Designing a minibinder against a GrpB family protein

The target, a GrpB family protein from Paenibacillus solanacearum: MERNVVIVPYRSDWSAQYEKASEEVKEVFGSAILGMEHIGSTSVKGLSAKPIIDFMVGVHDLSVVNPFIEPLRDIRFEHVFHPELPNRRFFRRGERGAGTHHLHIYTFGSDEWNQNLLFRNYLRANSDALKRYEQLKKQLADQYPQDRAAYTKAKHPFITEIIEMAKTSISF

The starting binder, 84 residues long: QSEEDLLEELYEFLQKNRDKIKNSDDFIKVLRDFLEELLEDDDPDSPDIKFVKELIEFFAEQGGDDGAYKKFFKLLSRSLYDPW

This is the structural model for those sequences.
């Protein structure tokens, strides 16, 4: 194990990488898809990120995912079992430690689905929030260089605050 | 990336052995098994070995608290796979 995690400047071709993978996944799921969105740091123009494309699919009910596990494997999306997060199904593409895509599956319109969009859309619209998020991640990595749990936990208050600000900024 | 590779290896190892983990003591045993596999291939002084040793010490200090390793599974999955 010789490589450090690398955060790179935003790349304009990340949107095209999302679109290509999303078309392959749409072909697998067909009419089971109720929504599909580019999410994660690569979905925010100007945000430095690991070059891993996160995207999400919304379905009516998570039980519909089971028959798609093998078809998704045929297009190199490997199922990752995580019963500790029962409201998500997860697939990844790429070598271990060098993943290229993360596919998240939620119930369409669920809290998890909506919070991803709220956070993304706020960062897209608010360059100050974007810069604060980058700076926060750097500061936390410096503060907790050997404690991944503390690093992950310490990001959560910022993410929650942004989601709440996004909710109050949106006419419902 | 190499830290994410270790965490992915750990997560996959833990999930492969999930049926062996019924309590905190079982979890620690599986962590020690993972450490043994790493020691076959890595320098004993590597950051990866140091990290896993510290992890084992942390859970040993929890006094058999099953909640601690269950929270760790959730945090590990979030650390690896949350989009943000």
């Amino acid at each position: 194990m010789e490589r450090n995690v690398v955060i790179v400047p935003y790349r304009s071709d990340w949107s095209a990488q999302y679109e290509k993978a999303s078309e392959e996944v749409k072909e697998v799921f067909g009419s089971a898809i109720l929504g599909m969105e580019h999410i994660g740091s690569t979905s925010v123009k100007g945000l430095s990120a690991k070059p891993i494309i996160d995207f999400m699919v919304g379905v009516h009910d998570l039980s519909v995912v089971n028959p798609f596990i093998e078809p998704l494997r045929d297009i190199r999306f490997e199922h990752v079992f995580h019963p500790e997060l029962p409201n998500r199904r997860f697939f990844r593409r790429g070598e271990r430690g060098a993943g290229t895509h993360h596919l998240h599956i939620y119930t369409f319109g669920s809290d998890e689905w909506n919070q991803n969009l709220l956070f993304r859309n706020y960062l897209r619209a608010n360059s100050d929030a974007l810069k604060r998020y980058e700076q926060l991640k750097k500061q936390l990595a410096d503060q907790y260089p050997q404690d991944r749990a503390a690093y992950t936990k310490a990001k959560h208050p910022f993410i929650t605050e942004i989601i709440e600000m996004a909710k109050t900024s949106i006419s419902f | 990336q190499s830290e994410e590779d270790l965490l992915e290896e750990l997560y996959e190892f833990l999930q492969k052995n999930r049926d062996k983990i019924k309590n905190s003591d079982d979890f620690i045993k599986v962590l020690r098994d993972f450490l043994e596999e790493l020691l076959e291939d890595d320098d004993p002084d590597s950051p990866d070995i140091k990290f896993v040793k510290e992890l084992i010490e942390f859970f040993a200090e929890q006094g058999g608290d099953d909640g601690a390793y269950k929270k760790f599974f959730k945090l590990l999955s979030r650390s690896l796979y949350d989009p943000w």

At the site, acidic residues on binder helix 1 face target K50, R92, R96 and R148. Helices 1 and 4 both meet the target's V80 to L85 loop, while the binder's tail sets W84 among target G40, S41, V44, F119 and R120. Every structure and outcome here is a computer prediction, not a measurement. Each trial makes substitutions in the best binder so far, called the incumbent.

Trial 1. Q: Binder F73 rests against target E84, and L80 grazes target H102. What do F73->K and L80->T do? A: The variant ranks far worse, with no reliable placement on the target, so the starting design stays. Losing two hydrophobic side chains may unsettle helix 4, though neither substitution can be blamed individually.

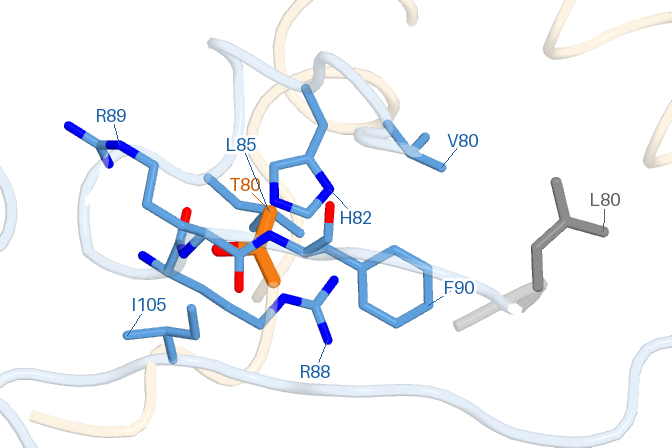
L80->T on the earlier design's pose, with the old side chain gray, the new one orange, and target residues including H82, R88 and F90 blue. In every panel, a dashed line is a polar contact in that particular model; the text follows the consensus of the predictions, so the two can differ.

Trial 2. Q: Binder D5 brushes target R96 and G97, while P47 makes no lasting contact. How do D5->E and P47->H fare? A: They rank better and are both kept. E5 now lies against target R96, and binder E4 reaches target G97. The longer acid plausibly meets the arginine more easily, although H47, still without steady contact, could act through the fold.

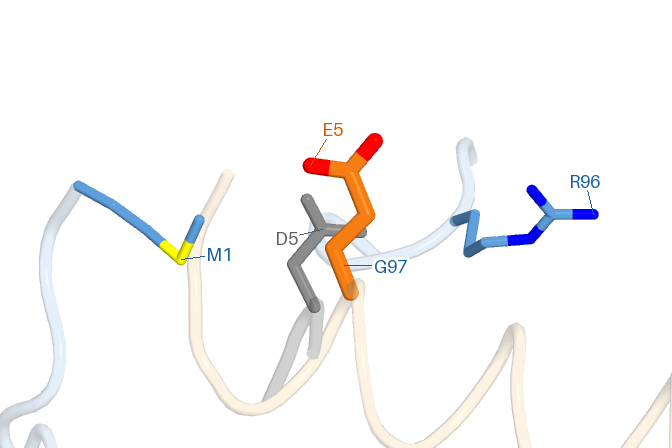
D5->E beside target M1, R96 and G97.

Trial 3. Q: Binder P83 touches target I39, D54 and H104, and W84 fills its pocket while hydrogen bonding to target N116, Y133 and K155. What follows from P83->Y and W84->Q? A: This pair ranks far worse and is dropped. No dependable pose emerges. Glutamine probably cannot replace the broad indole ring, and tyrosine gives up proline's rigidity; either could matter.

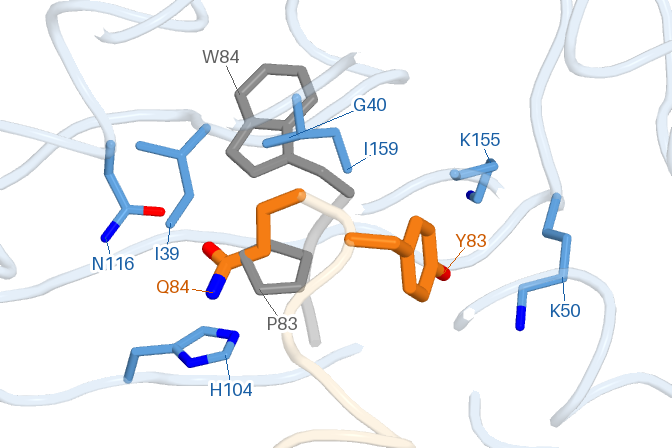
W84->Q and P83->Y with target I39, G40, H104, N116 and K155.

Trial 4. Q: Binder E9 contacts target R96; Y11 meets target V80, H82 and E84; Y81 meets target V80, F90 and H102; and D82 skims target R88. What about E9->R, Y11->I, Y81->R and D82->Y? A: The incumbent stays, as the variant ranks far worse and cannot be placed with confidence. Adding positive charge near target arginines and removing interface rings are both plausible causes.

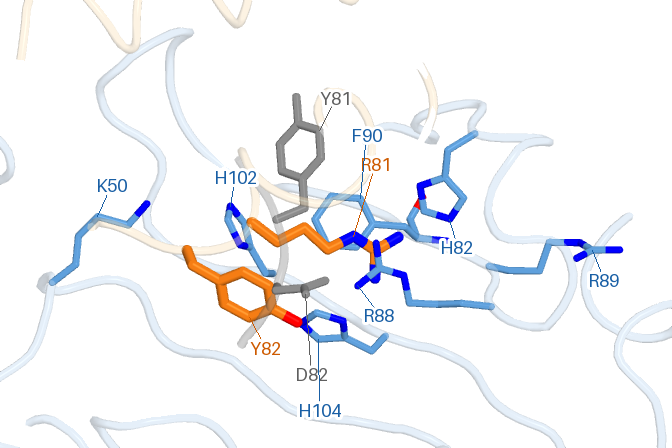
Y81->R and D82->Y on the earlier design's pose, near target R88, F90 and H102.

Trial 5. Q: Binder Y11 also hydrogen bonds to target E84, and S79 touches target R148, bonding to it through the backbone. Where do Y11->H and S79->I land? A: They rank better, giving a new incumbent. H11 only grazes the target loop, whereas I79 keeps the backbone bond and adds target A149. Binder L75 also gains target K153. Extra nonpolar contact may help, but the two substitutions are not separated.

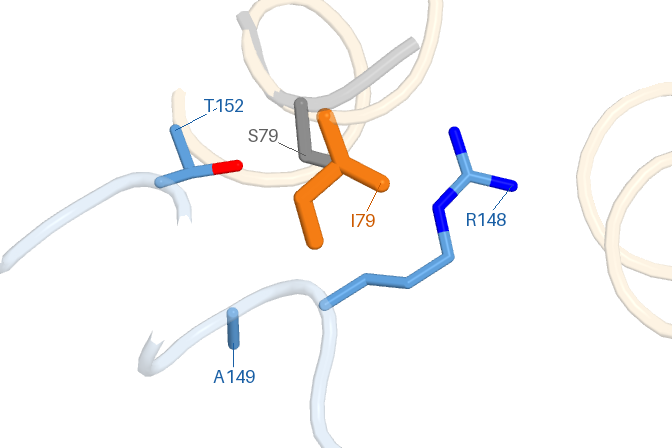
S79->I with target R148, A149 and T152.

Trial 6. Q: Binder R18 touches target P83 and forms a salt bridge with target E84, which binder K74 also contacts. Do R18->Y and K74->I change anything? A: The ranking is about level, and neither is kept. Y18 replaces the salt bridge with a hydrogen bond, and I74 adds target L85. Losses elsewhere, including binder E9's salt bridge to target R96, may offset the gains.

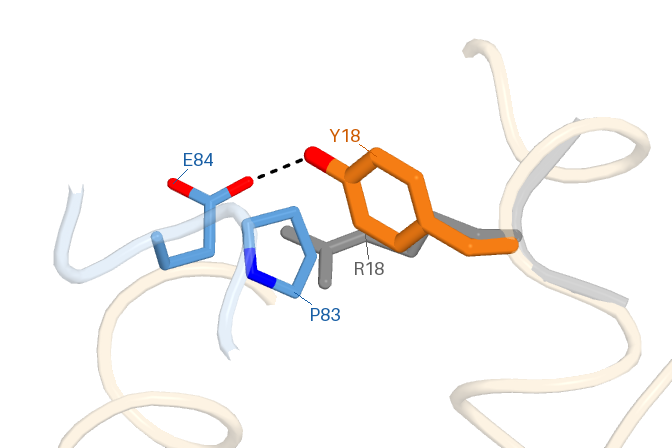
R18->Y beside target P83 and E84.

Trial 7. Q: Binder Q15 contacts target F81; Q15, R18 and S77 all make polar contacts with target E84; and I79 rests on target R148 and A149. What comes of Q15->M, R18->Y, S77->F and I79->A? A: The design ranks better, and all four carry forward. F77 nestles among target H82, L85, R88 and F90. M15 and Y18 cover target F81 and P83, Y18 hydrogen bonds to target E84, and A79 retains the backbone bond to target R148. Burying the loop's nonpolar surface is a likely reason, though no single substitution can claim the gain.

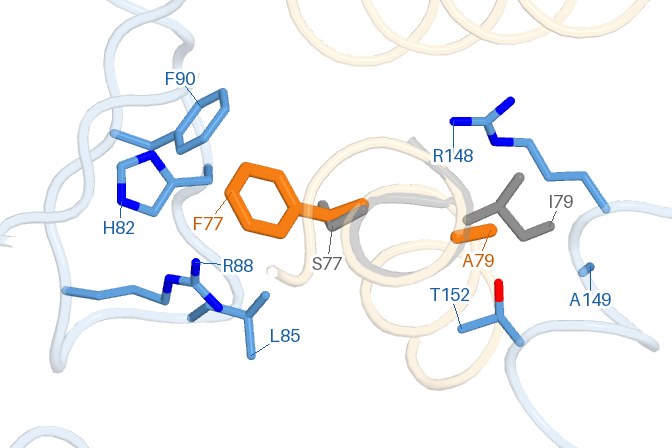
S77->F and I79->A with target H82, L85, R88, F90 and R148.

Trial 8. Q: Binder E4 pairs with target K50 and R148, L6 has no steady partner, A79 holds target R148, and Y81 touches target F90, R92 and H102. How do E4->K, L6->N, A79->E and Y81->V rank? A: Far worse, so they are discarded. The binder shifts, K4 sits near the like charge of target K50, E79 loses contact, and V81 reaches only target F90. Repulsion and reduced packing probably combine.

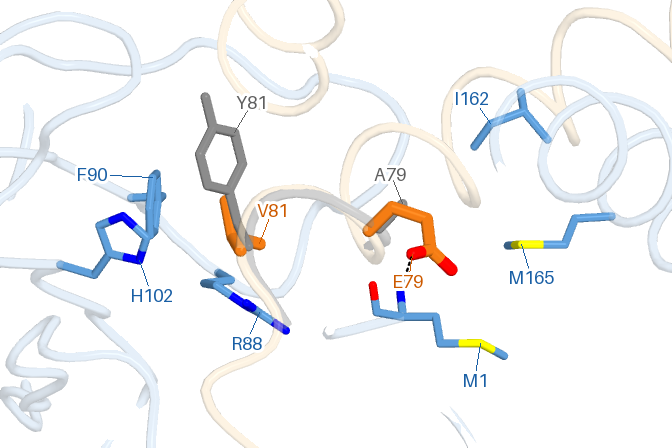
Y81->V and A79->E near target R88, F90 and H102, with the old binder laid onto the new pose.

Trial 9. Q: Binder E9 leans on target R96, and H47 has no stable contact. What happens with E9->L and H47->P? A: Little changes in rank, and the incumbent holds. L9 still touches target R96, and P47 stays out of the interface. This suggests that neither the charge at 9 nor the histidine at 47 is essential.

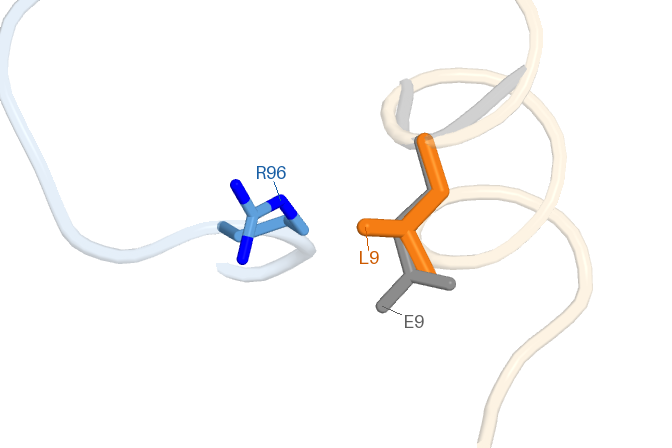
E9->L next to target R96.

Trial 10. Q: Binder Q1 brushes target E2, H47 lacks a partner, K74 touches target E84 and L85, and F77 lies among target H82, L85, R88 and F90. What of Q1->M, H47->F, K74->I and F77->W? A: They rank about the same and are not adopted. I74 and W77 keep the same partners, M1 has none, and F47 just reaches target Q146. Position 77 apparently accommodates either aromatic ring.

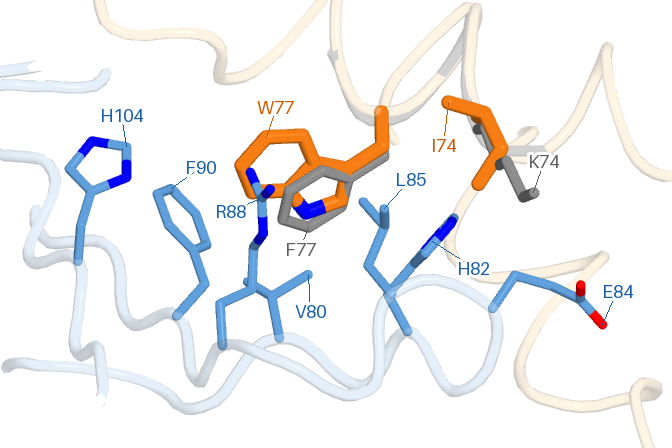
F77->W and K74->I with target H82, E84, L85, R88 and F90.

Trial 11. Q: Binder Y18 covers target F81, P83 and E84, and D82 forms a salt bridge with target R88. How does the design take Y18->E and D82->N? A: It ranks worse, leaving the incumbent in place. E18 retains only target F81, and N82 merely grazes target T152. The lost ring, an acid near target E84 and the broken salt bridge could each contribute.

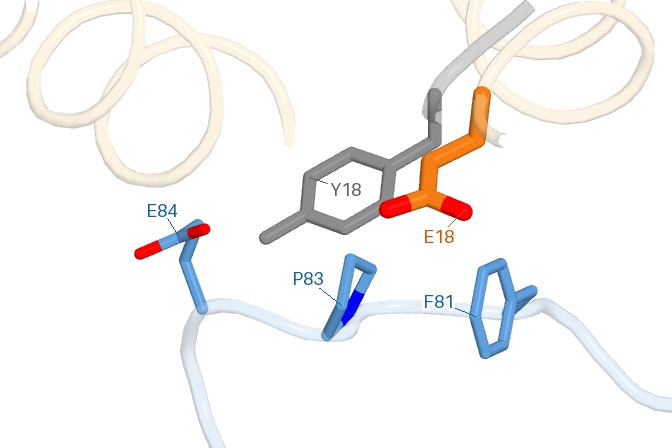
Y18->E with target F81, P83 and E84.

Trial 12. Q: Binder L75 rests on target A149, and A79's backbone bonds to target R148. What results from L75->F and A79->P? A: Ranking far worse, with no trustworthy pose, the pair is rejected. Serine, isoleucine and alanine all support that backbone bond, but proline may distort helix 4. The bulkier F75 could also crowd the target.

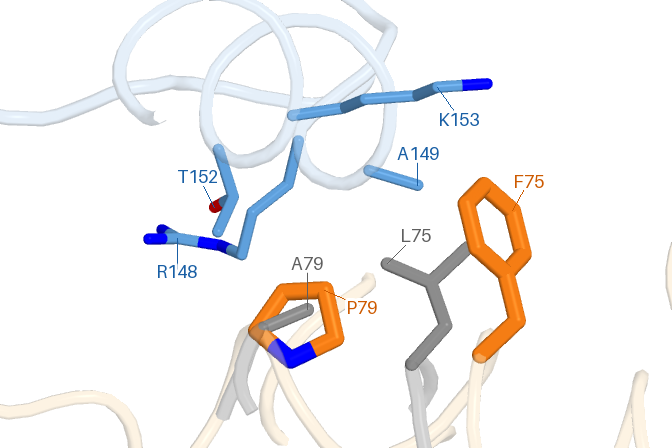
A79->P and L75->F with target R148, A149, T152 and K153.

Trial 13. Q: Binder E8 pairs with target R92, touches target R96 and bonds to the backbone of target G97, while M15 spans target F81 and P83. What do E8->D and M15->V bring? A: A design that ranks worse and is set aside. D8 keeps both arginines but loses the backbone bond, and V15 loses target P83. Both side chains seem too short, though their shares of the cost are unknown.

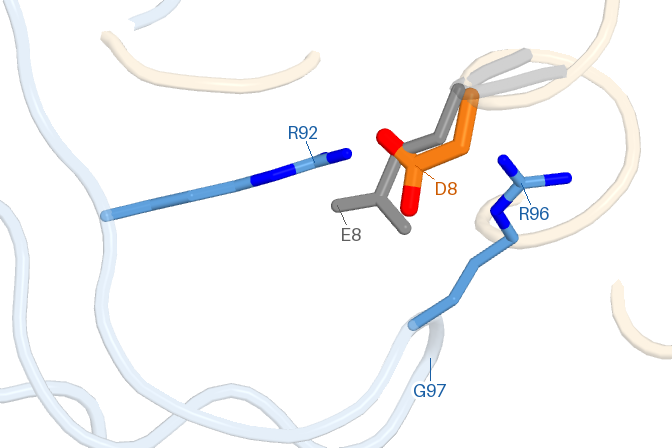
E8->D with target R92, R96 and G97.

Trial 14. Q: Binder F58 has no regular target contact, and R78 skims target L85 and T152. How do F58->Y and R78->F compare? A: They roughly tie with the incumbent, which stays. Y58 remains out of contact, and F78 settles against target L85 and R88. Binder D82 loses its salt bridge to that arginine, perhaps cancelling the benefit.

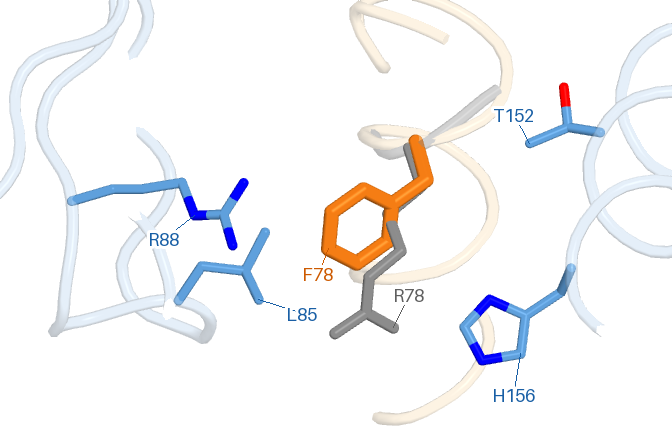
R78->F with target L85, R88, T152 and H156.

Trial 15. Q: Binder L7 and A79 contact target R148, R78 lightly meets target L85 and T152, and Y81 lies on target F90, R92 and H102. What follows from L7->S, R78->Y, A79->E and Y81->R? A: The variant ranks far worse and is dropped. In a shifted pose, E79 pairs with target R148, R81 pairs with target E84, and Y78 meets target A149, T152 and K153. However, S7 leaves target R148, and binder E4 loses its salt bridge to target K50. New salt bridges apparently cannot make up for the original packing.

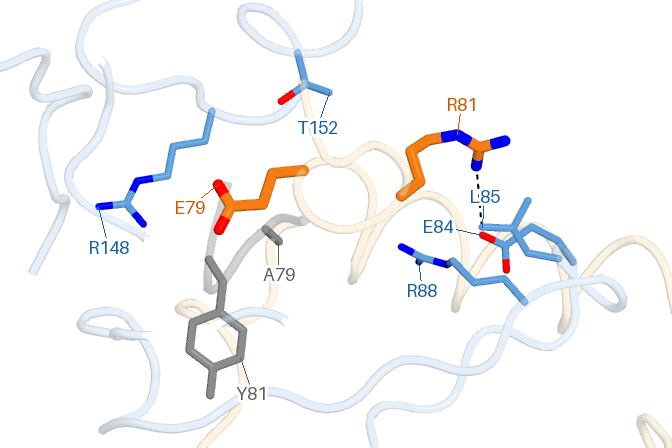
Y81->R and A79->E near target E84, L85 and R148, with the old binder laid onto the new pose.

Trial 16. Q: Binder E4 bridges target K50 and R148, and K74 touches target E84 and L85. Where do E4->D and K74->I leave the design? A: At about the same rank, so neither is kept. D4 pairs only with target R148, and I74 keeps both neighbours. A shorter acid seems adequate at position 4.

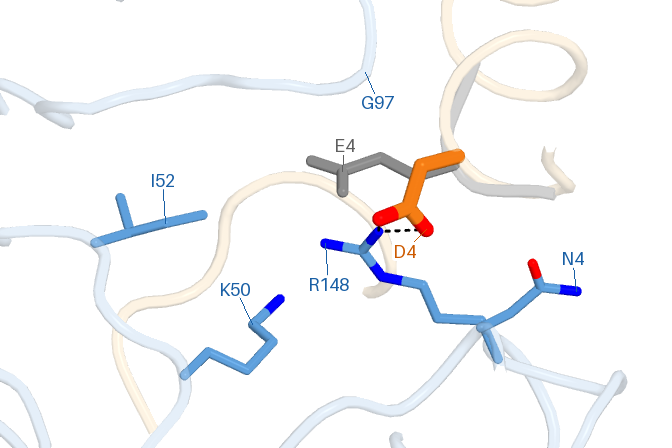
E4->D with target K50, G97 and R148.

The best design comes from trial 7 and ranks far better than the start, with a confidently predicted interface. Relative to the start, it carries D5->E, Y11->H, Q15->M, R18->Y, P47->H, S77->F and S79->A.

Its sequence: QSEEELLEELHEFLMKNYDKIKNSDDFIKVLRDFLEELLEDDDPDSHDIKFVKELIEFFAEQGGDDGAYKKFFKLLFRALYDPW

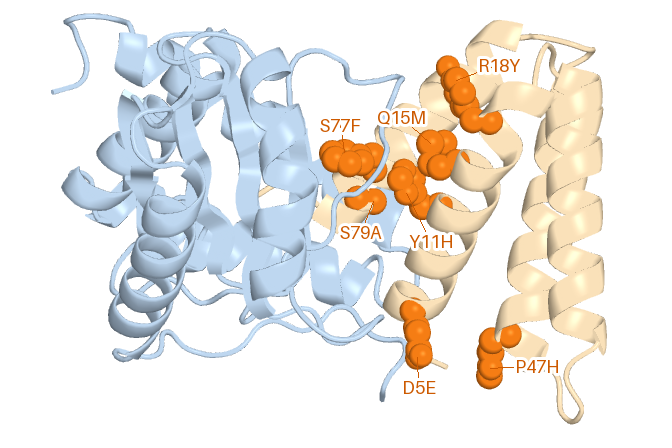
The final complex, with the target pale blue, the binder pale orange, and side chains that differ from the start as orange spheres.

What does this target want? The predictions favor an acidic face on binder helix 1 toward target K50, R92, R96 and R148, with either acid at position 4 and glutamate at 5, 8 and 12. They favor long nonpolar or aromatic side chains around the target's F81 to L85 loop: methionine at 15, tyrosine at 18, and phenylalanine or tryptophan at 77. The best design also holds target R148 with binder E3, L7 and the backbone of 79, and it retains binder F73, L80, Y81, P83 and W84. Binder positions 9, 47, 58, 74 and 78 appear more forgiving.

The predictions disfavor positive charge facing the target's basic residues, shorter side chains at 8 and 15, proline within helix 4, and loss of the rings at 18, 73, 81 or 84. Because every trial combines substitutions, each of these preferences remains an inference.